# Designing a nanobody against a Shewanella phage tail assembly protein

The target is a phage tail assembly protein, or possibly one domain of it, from an unclassified Shewanella.

Target sequence: MSKNTVITLVNPIKRGDTEIKEITLTKPTAGHLRGLKTANVVELDFDSHKKLVPRLTDLTEAEFLSLDVEDVLTIQTEVAGFFVASKLSQLA

Starting nanobody: QVQLVESGGGLVQPGGSLRLSCAASRSMVTFVYVGWYRQAPGKERESVASHFAGSDIKYADSVKGRFTISRDNAKNTVYLQMNSLKPEDTAVYYCTTYDILTKETSWGQGTQVTVSS

Predicted structure:
Amino acid sequence: MSKNTVITLVNPIKRGDTEIKEITLTKPTAGHLRGLKTANVVELDFDSHKKLVPRLTDLTEAEFLSLDVEDVLTIQTEVAGFFVASKLSQLA
Amino acid sequence: QVQLVESGGGLVQPGGSLRLSCAASRSMVTFVYVGWYRQAPGKERESVASHFAGSDIKYADSVKGRFTISRDNAKNTVYLQMNSLKPEDTAVYYCTTYDILTKETSWGQGTQVTVSS
């Protein structure tokens, strides 16, 4: 069972009559990366994250594009963090 | 380069508690890693607690169950709650971060913790 990351939005977005206040982020697998370059994900390339985040959450691309930029950056950072965890364990 | 300022250290008796704070000079949103290290006199610096992206938290075996790392991005602050302190915990404690956006590792100046009867 993989651990899901829950991200609380600073600025909730609308989904019909409800609000999205939290994003549940699934740990990426190789299948999620189809058509993407890992280097671009680590460098926070927006187009790469625009394609990747809808594969890791229940957000549509349109919903992702409607997020406040601070919340986008939070999500991008959490996503990129999955790819650098082993490098970070080497901090002196 | 971000500035990190630790506070909350001091002298405490065995069994006591302290809460260390580490204030960052800017937003921590892109900090994929925040952590605490310590260095006792004559010893090598060692990792105490690490908070990675995805809420992946790790502790040194010697502090598990006694220390808790947390972060509050709204306050640009990282915390280390230290309970059940022992003389062996005496050290200078350093806050450290890694910013995925800038690729920079940063360290604070350290705060002294002394556990003595």

Every structure and outcome here is a computed prediction, not a measurement.

## Round 1: T30S and G54Y

Q: What do T30S in CDR1 and G54Y in CDR2 do to the starting nanobody?

A: The modelled interaction gets weaker, so the starting design remains the incumbent, the best so far. Originally, binder T30 touches target L73, and the G54 backbone hydrogen-bonds to target K3 and E78. The mutant cannot be placed reliably, so its contacts cannot show which mutation is responsible.

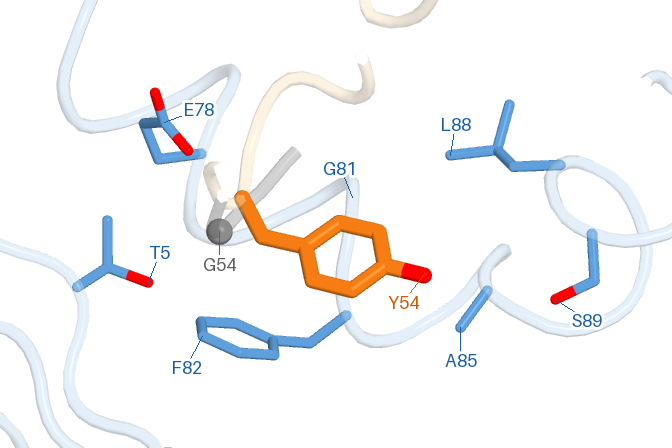
G54Y near target E78, G81 and F82, with the old side chain gray, the new one orange and target residues blue. These views use one predicted model apiece and draw its polar contacts as dashes; a bond that most other predictions lack is treated as absent in the text.

## Round 2: A53S

Q: How does A53S in CDR2 fare?

A: It is predicted to be neutral, and the incumbent stays. Serine, like alanine, rests against target E78 and G81. Its added hydroxyl appears to find no partner on this helix.

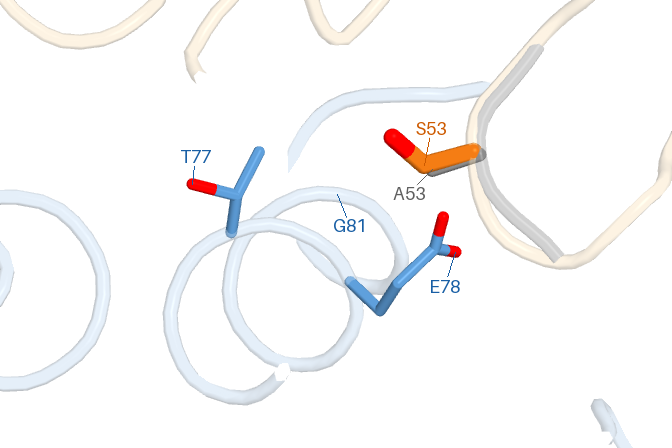
A53S beside target T77, E78 and G81.

## Round 3: Y33L and G54S

Q: What follows from pairing Y33L in CDR1 with G54S?

A: The modelled interaction hardly changes, and neither mutation is kept. Leucine preserves tyrosine's contact with target L88. Binder S54 retains the backbone bond to target E78 and reaches F82, but the bond to target K3 goes, as does binder A53's contact with target G81. Gains and losses may cancel.

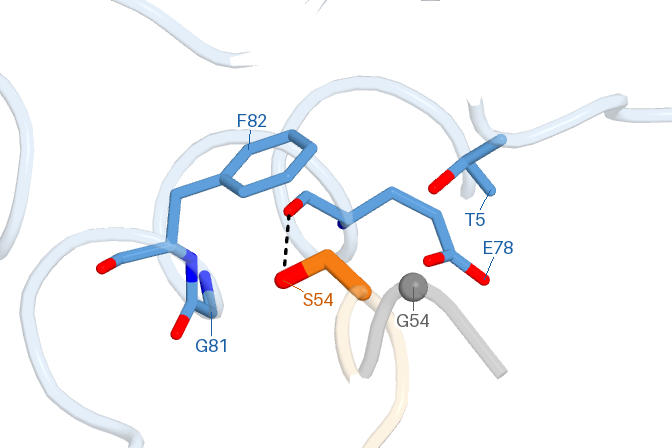
G54S with target T5, E78 and F82.

## Round 4: Y33Q

Q: What is the effect of Y33Q?

A: This is a better predicted binder and becomes the incumbent. Tyrosine only leans on target L88, whereas glutamine also hydrogen-bonds to target S86 and the K87 backbone. The nanobody shifts, with its Y37 and S50 replacing F52 and Y98 against target L88. A polar side chain seems to suit this target loop, though the rearrangement may contribute.

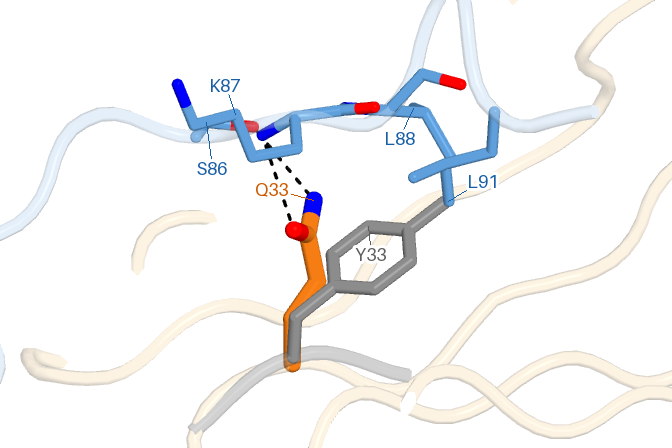
Y33Q beside target S86, K87 and L88.

## Round 5: T30S

Q: What does T30S do alone?

A: It is predicted to be deleterious, so T30 stays. Serine still touches target L73, but binder S50 loses target L88 and binder I100 loses target A80. Threonine's methyl group may help seat the nanobody on the helix.

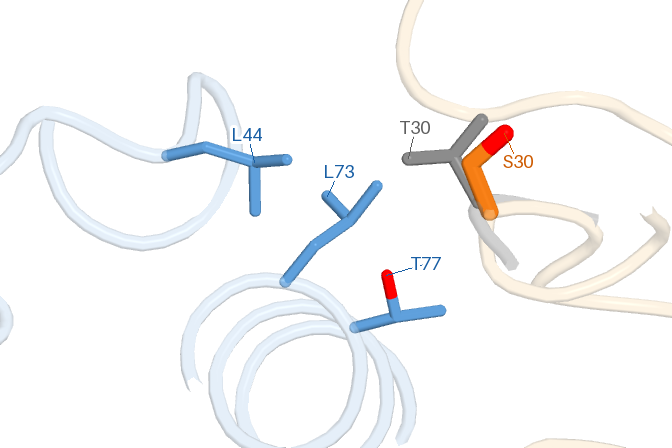
T30S near target L44, L73 and T77.

## Round 6: V32L

Q: How does V32L in CDR1 compare with the incumbent?

A: Predicted binding is about the same, and valine is retained. Leucine extends beyond target T77 to G81 and V84. Other contacts are traded: binder A53 loses target E78, for instance, while binder T96 gains target L88. The extra bulk seems to redistribute packing without improving it.

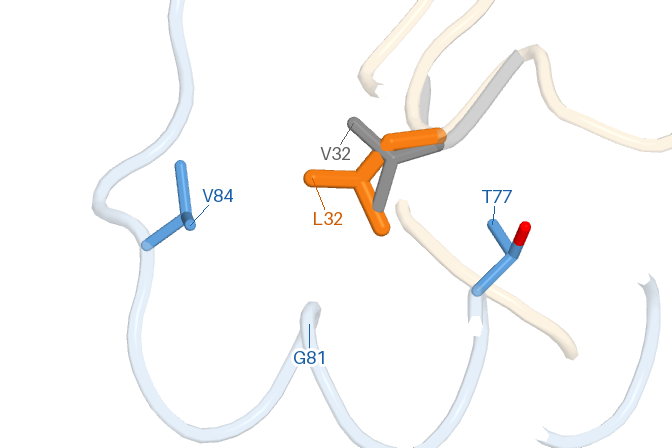
V32L with target T77, G81 and V84.

## Round 7: S50W and A53Q

Q: What happens when CDR2 receives S50W and A53Q?

A: The modelled interaction gets much weaker, and both are discarded. Binder W50 adds target S89 to the existing L88 contact, and binder Q53 keeps target E78 while bonding to the G81 backbone. However, hydrogen bonds from binder V29 to target T77 and from binder Q33 to target S86 disappear. Either larger side chain could be displacing other parts of the interface.

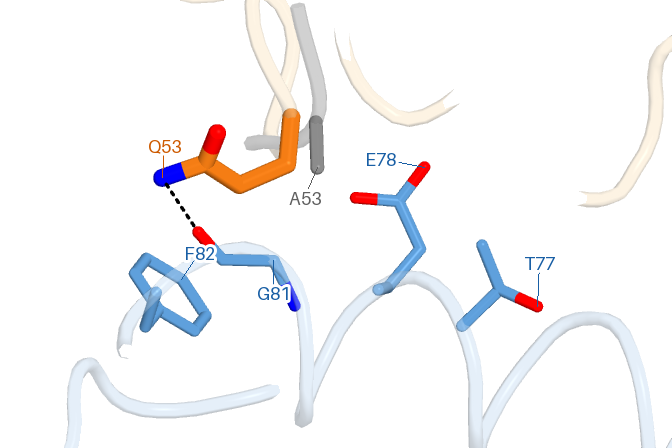
A53Q against target E78, G81 and F82.

## Round 8: T96V

Q: What comes of T96V in CDR3?

A: The result is a poorer predicted binder, so the incumbent stands. Threonine has no consistent target contact in that design, while valine reaches target L88. Meanwhile, binder S50 loses that leucine and binder L101 loses target L44, which may outweigh the new hydrophobic contact.

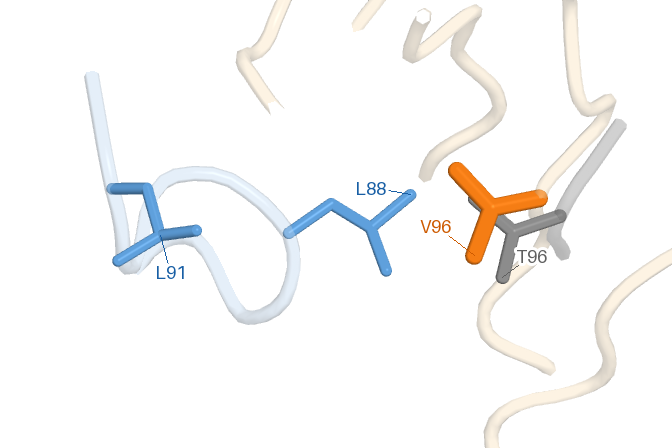
T96V near target L88 and L91.

## Round 9: F52G and G54Q

Q: How do F52G and G54Q in CDR2 fare together?

A: The modelled interaction gets stronger, and both join Q33 in the incumbent. Removing the binder's F52 ring gives up target V84, A85 and S86. Binder Q54 keeps glycine's backbone bond to target E78, adds bonds to that residue's side chain and backbone, and lies against target T5 and F82. Binder Q33 trades its bond to target S86 for the A85 backbone. Glutamine's network plausibly helps, but this round cannot divide the credit.

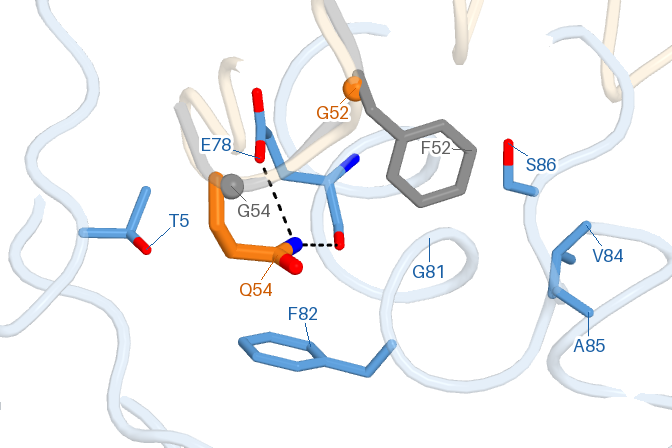
G54Q and F52G with target T5, E78, F82, V84, A85 and S86.

## Round 10: Q33D and I100Y

Q: What about Q33D combined with I100Y in CDR3?

A: The pair is predicted to be strongly deleterious and is dropped. In the incumbent, Q33 bonds to the target backbone at A85 and K87, and I100 sits among target L44, T77 and V84. No dependable arrangement emerges for the mutant. Aspartate may be too short or tyrosine too bulky, but there are no contacts to confirm either idea.

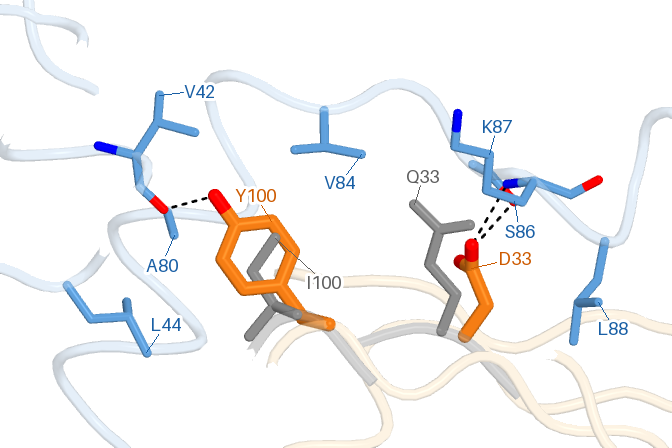
I100Y and Q33D near target L44, V84, S86 and K87.

## Round 11: Q33Y and Q54S

Q: Where do Q33Y and Q54S lead?

A: They give a poorer predicted binder, so both glutamines stay. The nanobody moves, and its Y33 engages target L91 in place of the A85 to L88 stretch. Binder S54 bonds to target T5 but loses F82 and glutamine's side-chain bonds to target E78. Either loss could matter.

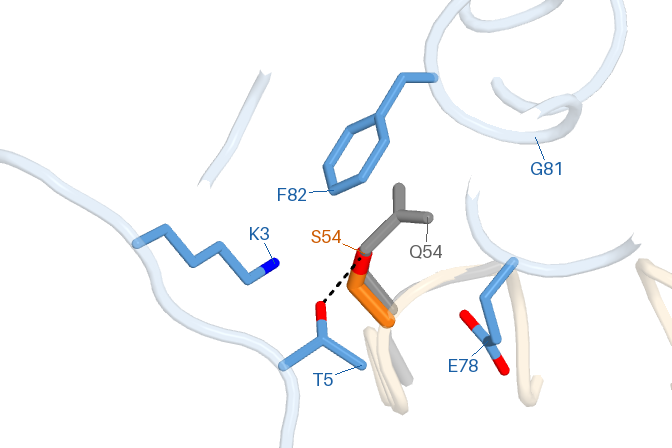
Q54S beside target T5, E78 and F82.

## Round 12: Q54I

Q: How does the model respond to Q54I?

A: The modelled interaction becomes far weaker, leaving the incumbent in place. Isoleucine still touches target T5 and F82 and keeps the backbone bond to E78, but its side chain cannot hydrogen-bond. This single mutation suggests that hydrophobic contact cannot replace glutamine's amide here.

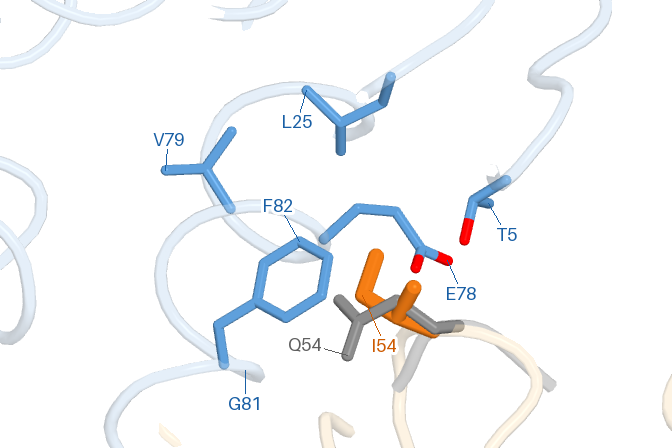
Q54I among target T5, E78 and F82.

## Round 13: Y59W

Q: What does Y59W in CDR2 do?

A: The prediction is neutral, and the mutation is not adopted. Tyrosine only grazes target L91, and tryptophan makes no lasting contact, so this position probably contributes little.

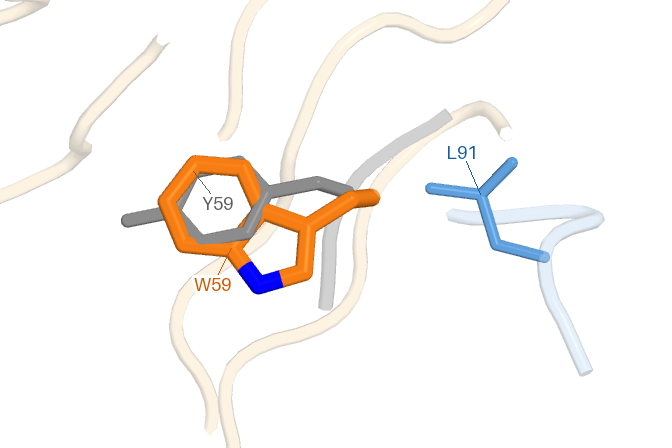
Y59W with target L91.

## Round 14: S50T and Q54V

Q: What is the outcome of S50T with Q54V?

A: This is a much poorer predicted binder and is set aside. Binder T50 settles against target L88 and S89, where serine only brushes S89 and L91. Binder V54 bonds through its backbone to target T5 and E78, but loses F82 and the amide's bonds. That echoes Q54I, although S50T may share the blame.

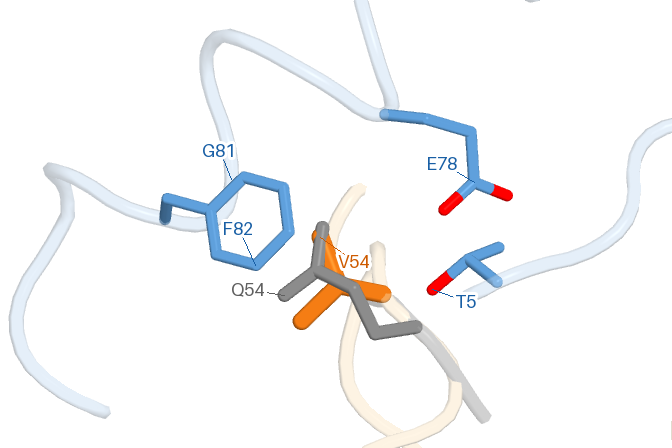
Q54V near target T5, E78 and F82.

## Round 15: Q33E

Q: How does Q33E fare?

A: It is predicted to be beneficial and enters the incumbent. Like glutamine, glutamate touches target S86 and L88 and bonds to the K87 backbone. It gives up the target's A85 backbone but gains bonds to S86 and the backbone of L88 and S89. A carboxylate can accept hydrogen bonds from successive backbone NH groups, which probably suits this loop.

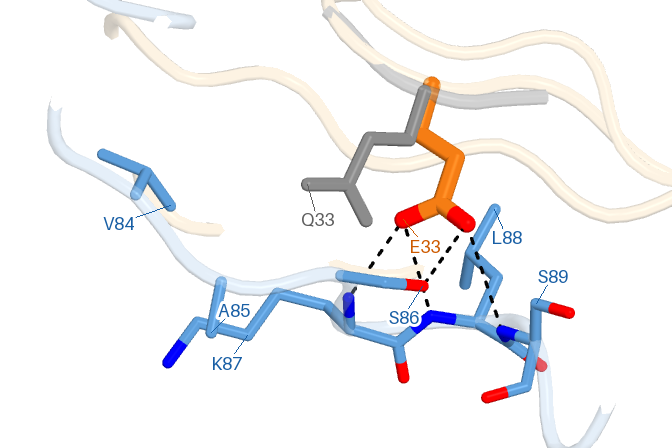
Q33E beside target S86, K87, L88 and S89.

## Round 16: Q54K

Q: What follows from Q54K?

A: The modelled interaction weakens sharply, and Q54 stays. Lysine retains target F82 and the backbone bond to E78, but loses target T5 and the side-chain bonds. Despite the opposite charges, no salt bridge to target E78 appears, suggesting that hydrogen-bond geometry matters more than charge.

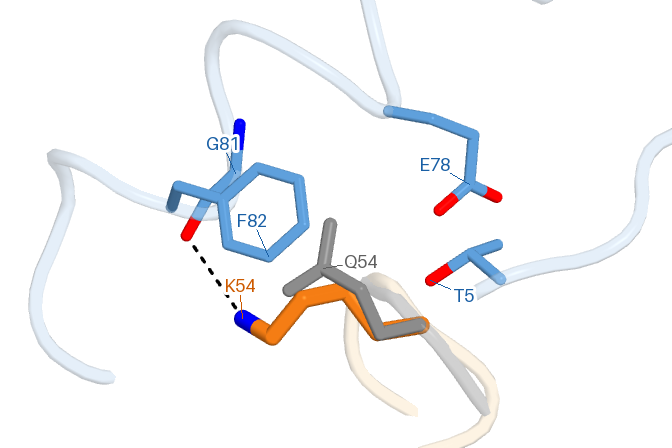
Q54K with target T5, E78 and F82.

## Round 17: Q54E and K58E

Q: What do Q54E and K58E in CDR2 do together?

A: They make a far poorer predicted binder, and neither is kept. Binder E54 loses target T5 and the side-chain bonds to E78, though its backbone gains target K3. Glutamate lacks glutamine's donor group and may repel target E78. Binder E58 also abandons lysine's contacts with target L91 and A92, so the cause is not isolated.

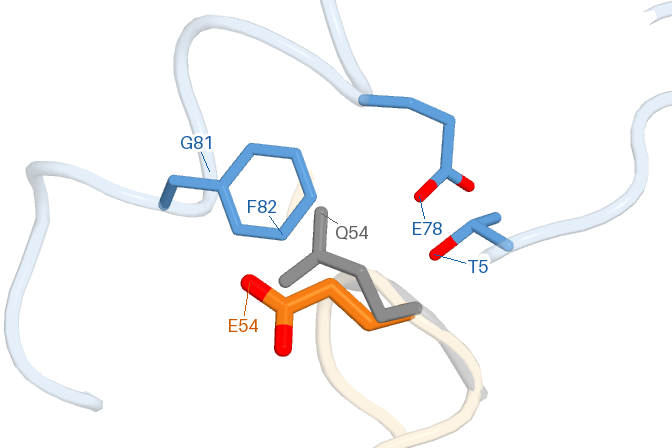
Q54E near target T5, E78 and F82.

## Round 18: T30K and Y98K

Q: How do T30K in CDR1 and Y98K in CDR3 affect the design?

A: Together they are predicted to be highly deleterious, and the incumbent holds. Binder T30 ordinarily meets target L73, and binder Y98 lies against target K87 and L88. Lysine may be unwelcome beside leucines or another positive charge, but the mutant's placement is too uncertain to tell.

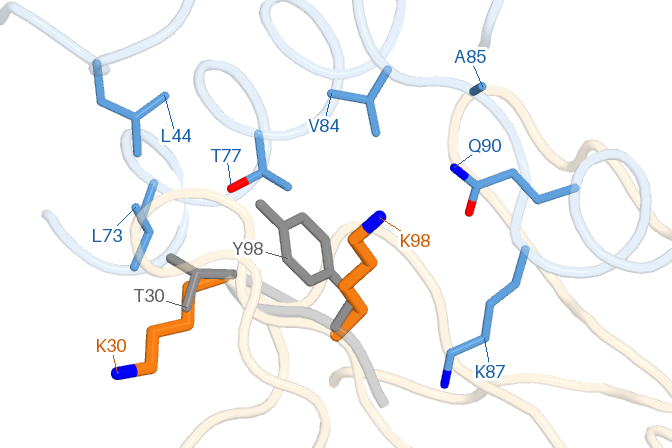
Y98K and T30K with target L73, T77, V84 and K87.

## The resulting design

The best design carries Y33E, F52G and G54Q. It is a far better predicted binder than the start, and its interface is modelled with confidence.

Final sequence: QVQLVESGGGLVQPGGSLRLSCAASRSMVTFVEVGWYRQAPGKERESVASHGAQSDIKYADSVKGRFTISRDNAKNTVYLQMNSLKPEDTAVYYCTTYDILTKETSWGQGTQVTVSS

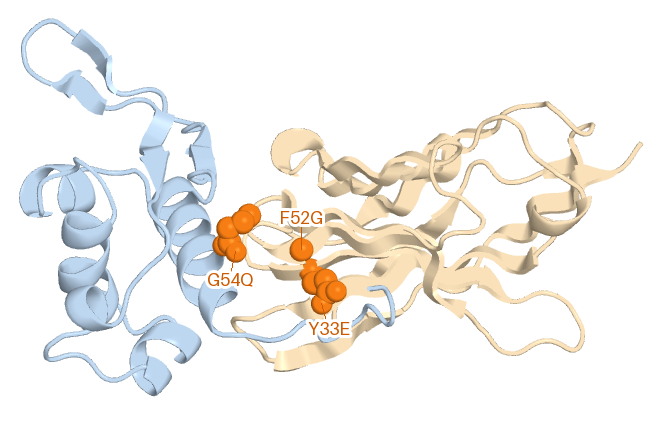
The whole final complex, with the target pale blue, the binder pale orange and side chains that differ from the start as orange spheres.

## What this target wants from a binder

The predictions favor well-placed polar side chains at binder positions 33 and 54. At 33, glutamate does best, followed by glutamine, apparently by gripping the target loop around S86 to S89. At 54, they favor glutamine, whose amide bonds to target E78 while the side chain rests against T5 and F82. Isoleucine and lysine are strongly disfavored there, as are the tested pairs containing valine or glutamate.

Packing surrounds these anchors: binder T30 on target L73, binder V32 and I100 around target T77, binder Y98 on target K87 and L88, and binder K58 on target L91 and A92. Position 52 needs no aromatic ring, at least alongside Q54.

The predictions argue against T30S and T96V and, on evidence from paired mutations only, against bulk at binder 50 and 53, aspartate at 33 with tyrosine at 100, and lysines at 30 and 98. Extra contacts alone do not ensure stronger predicted binding, so weigh each against what it displaces.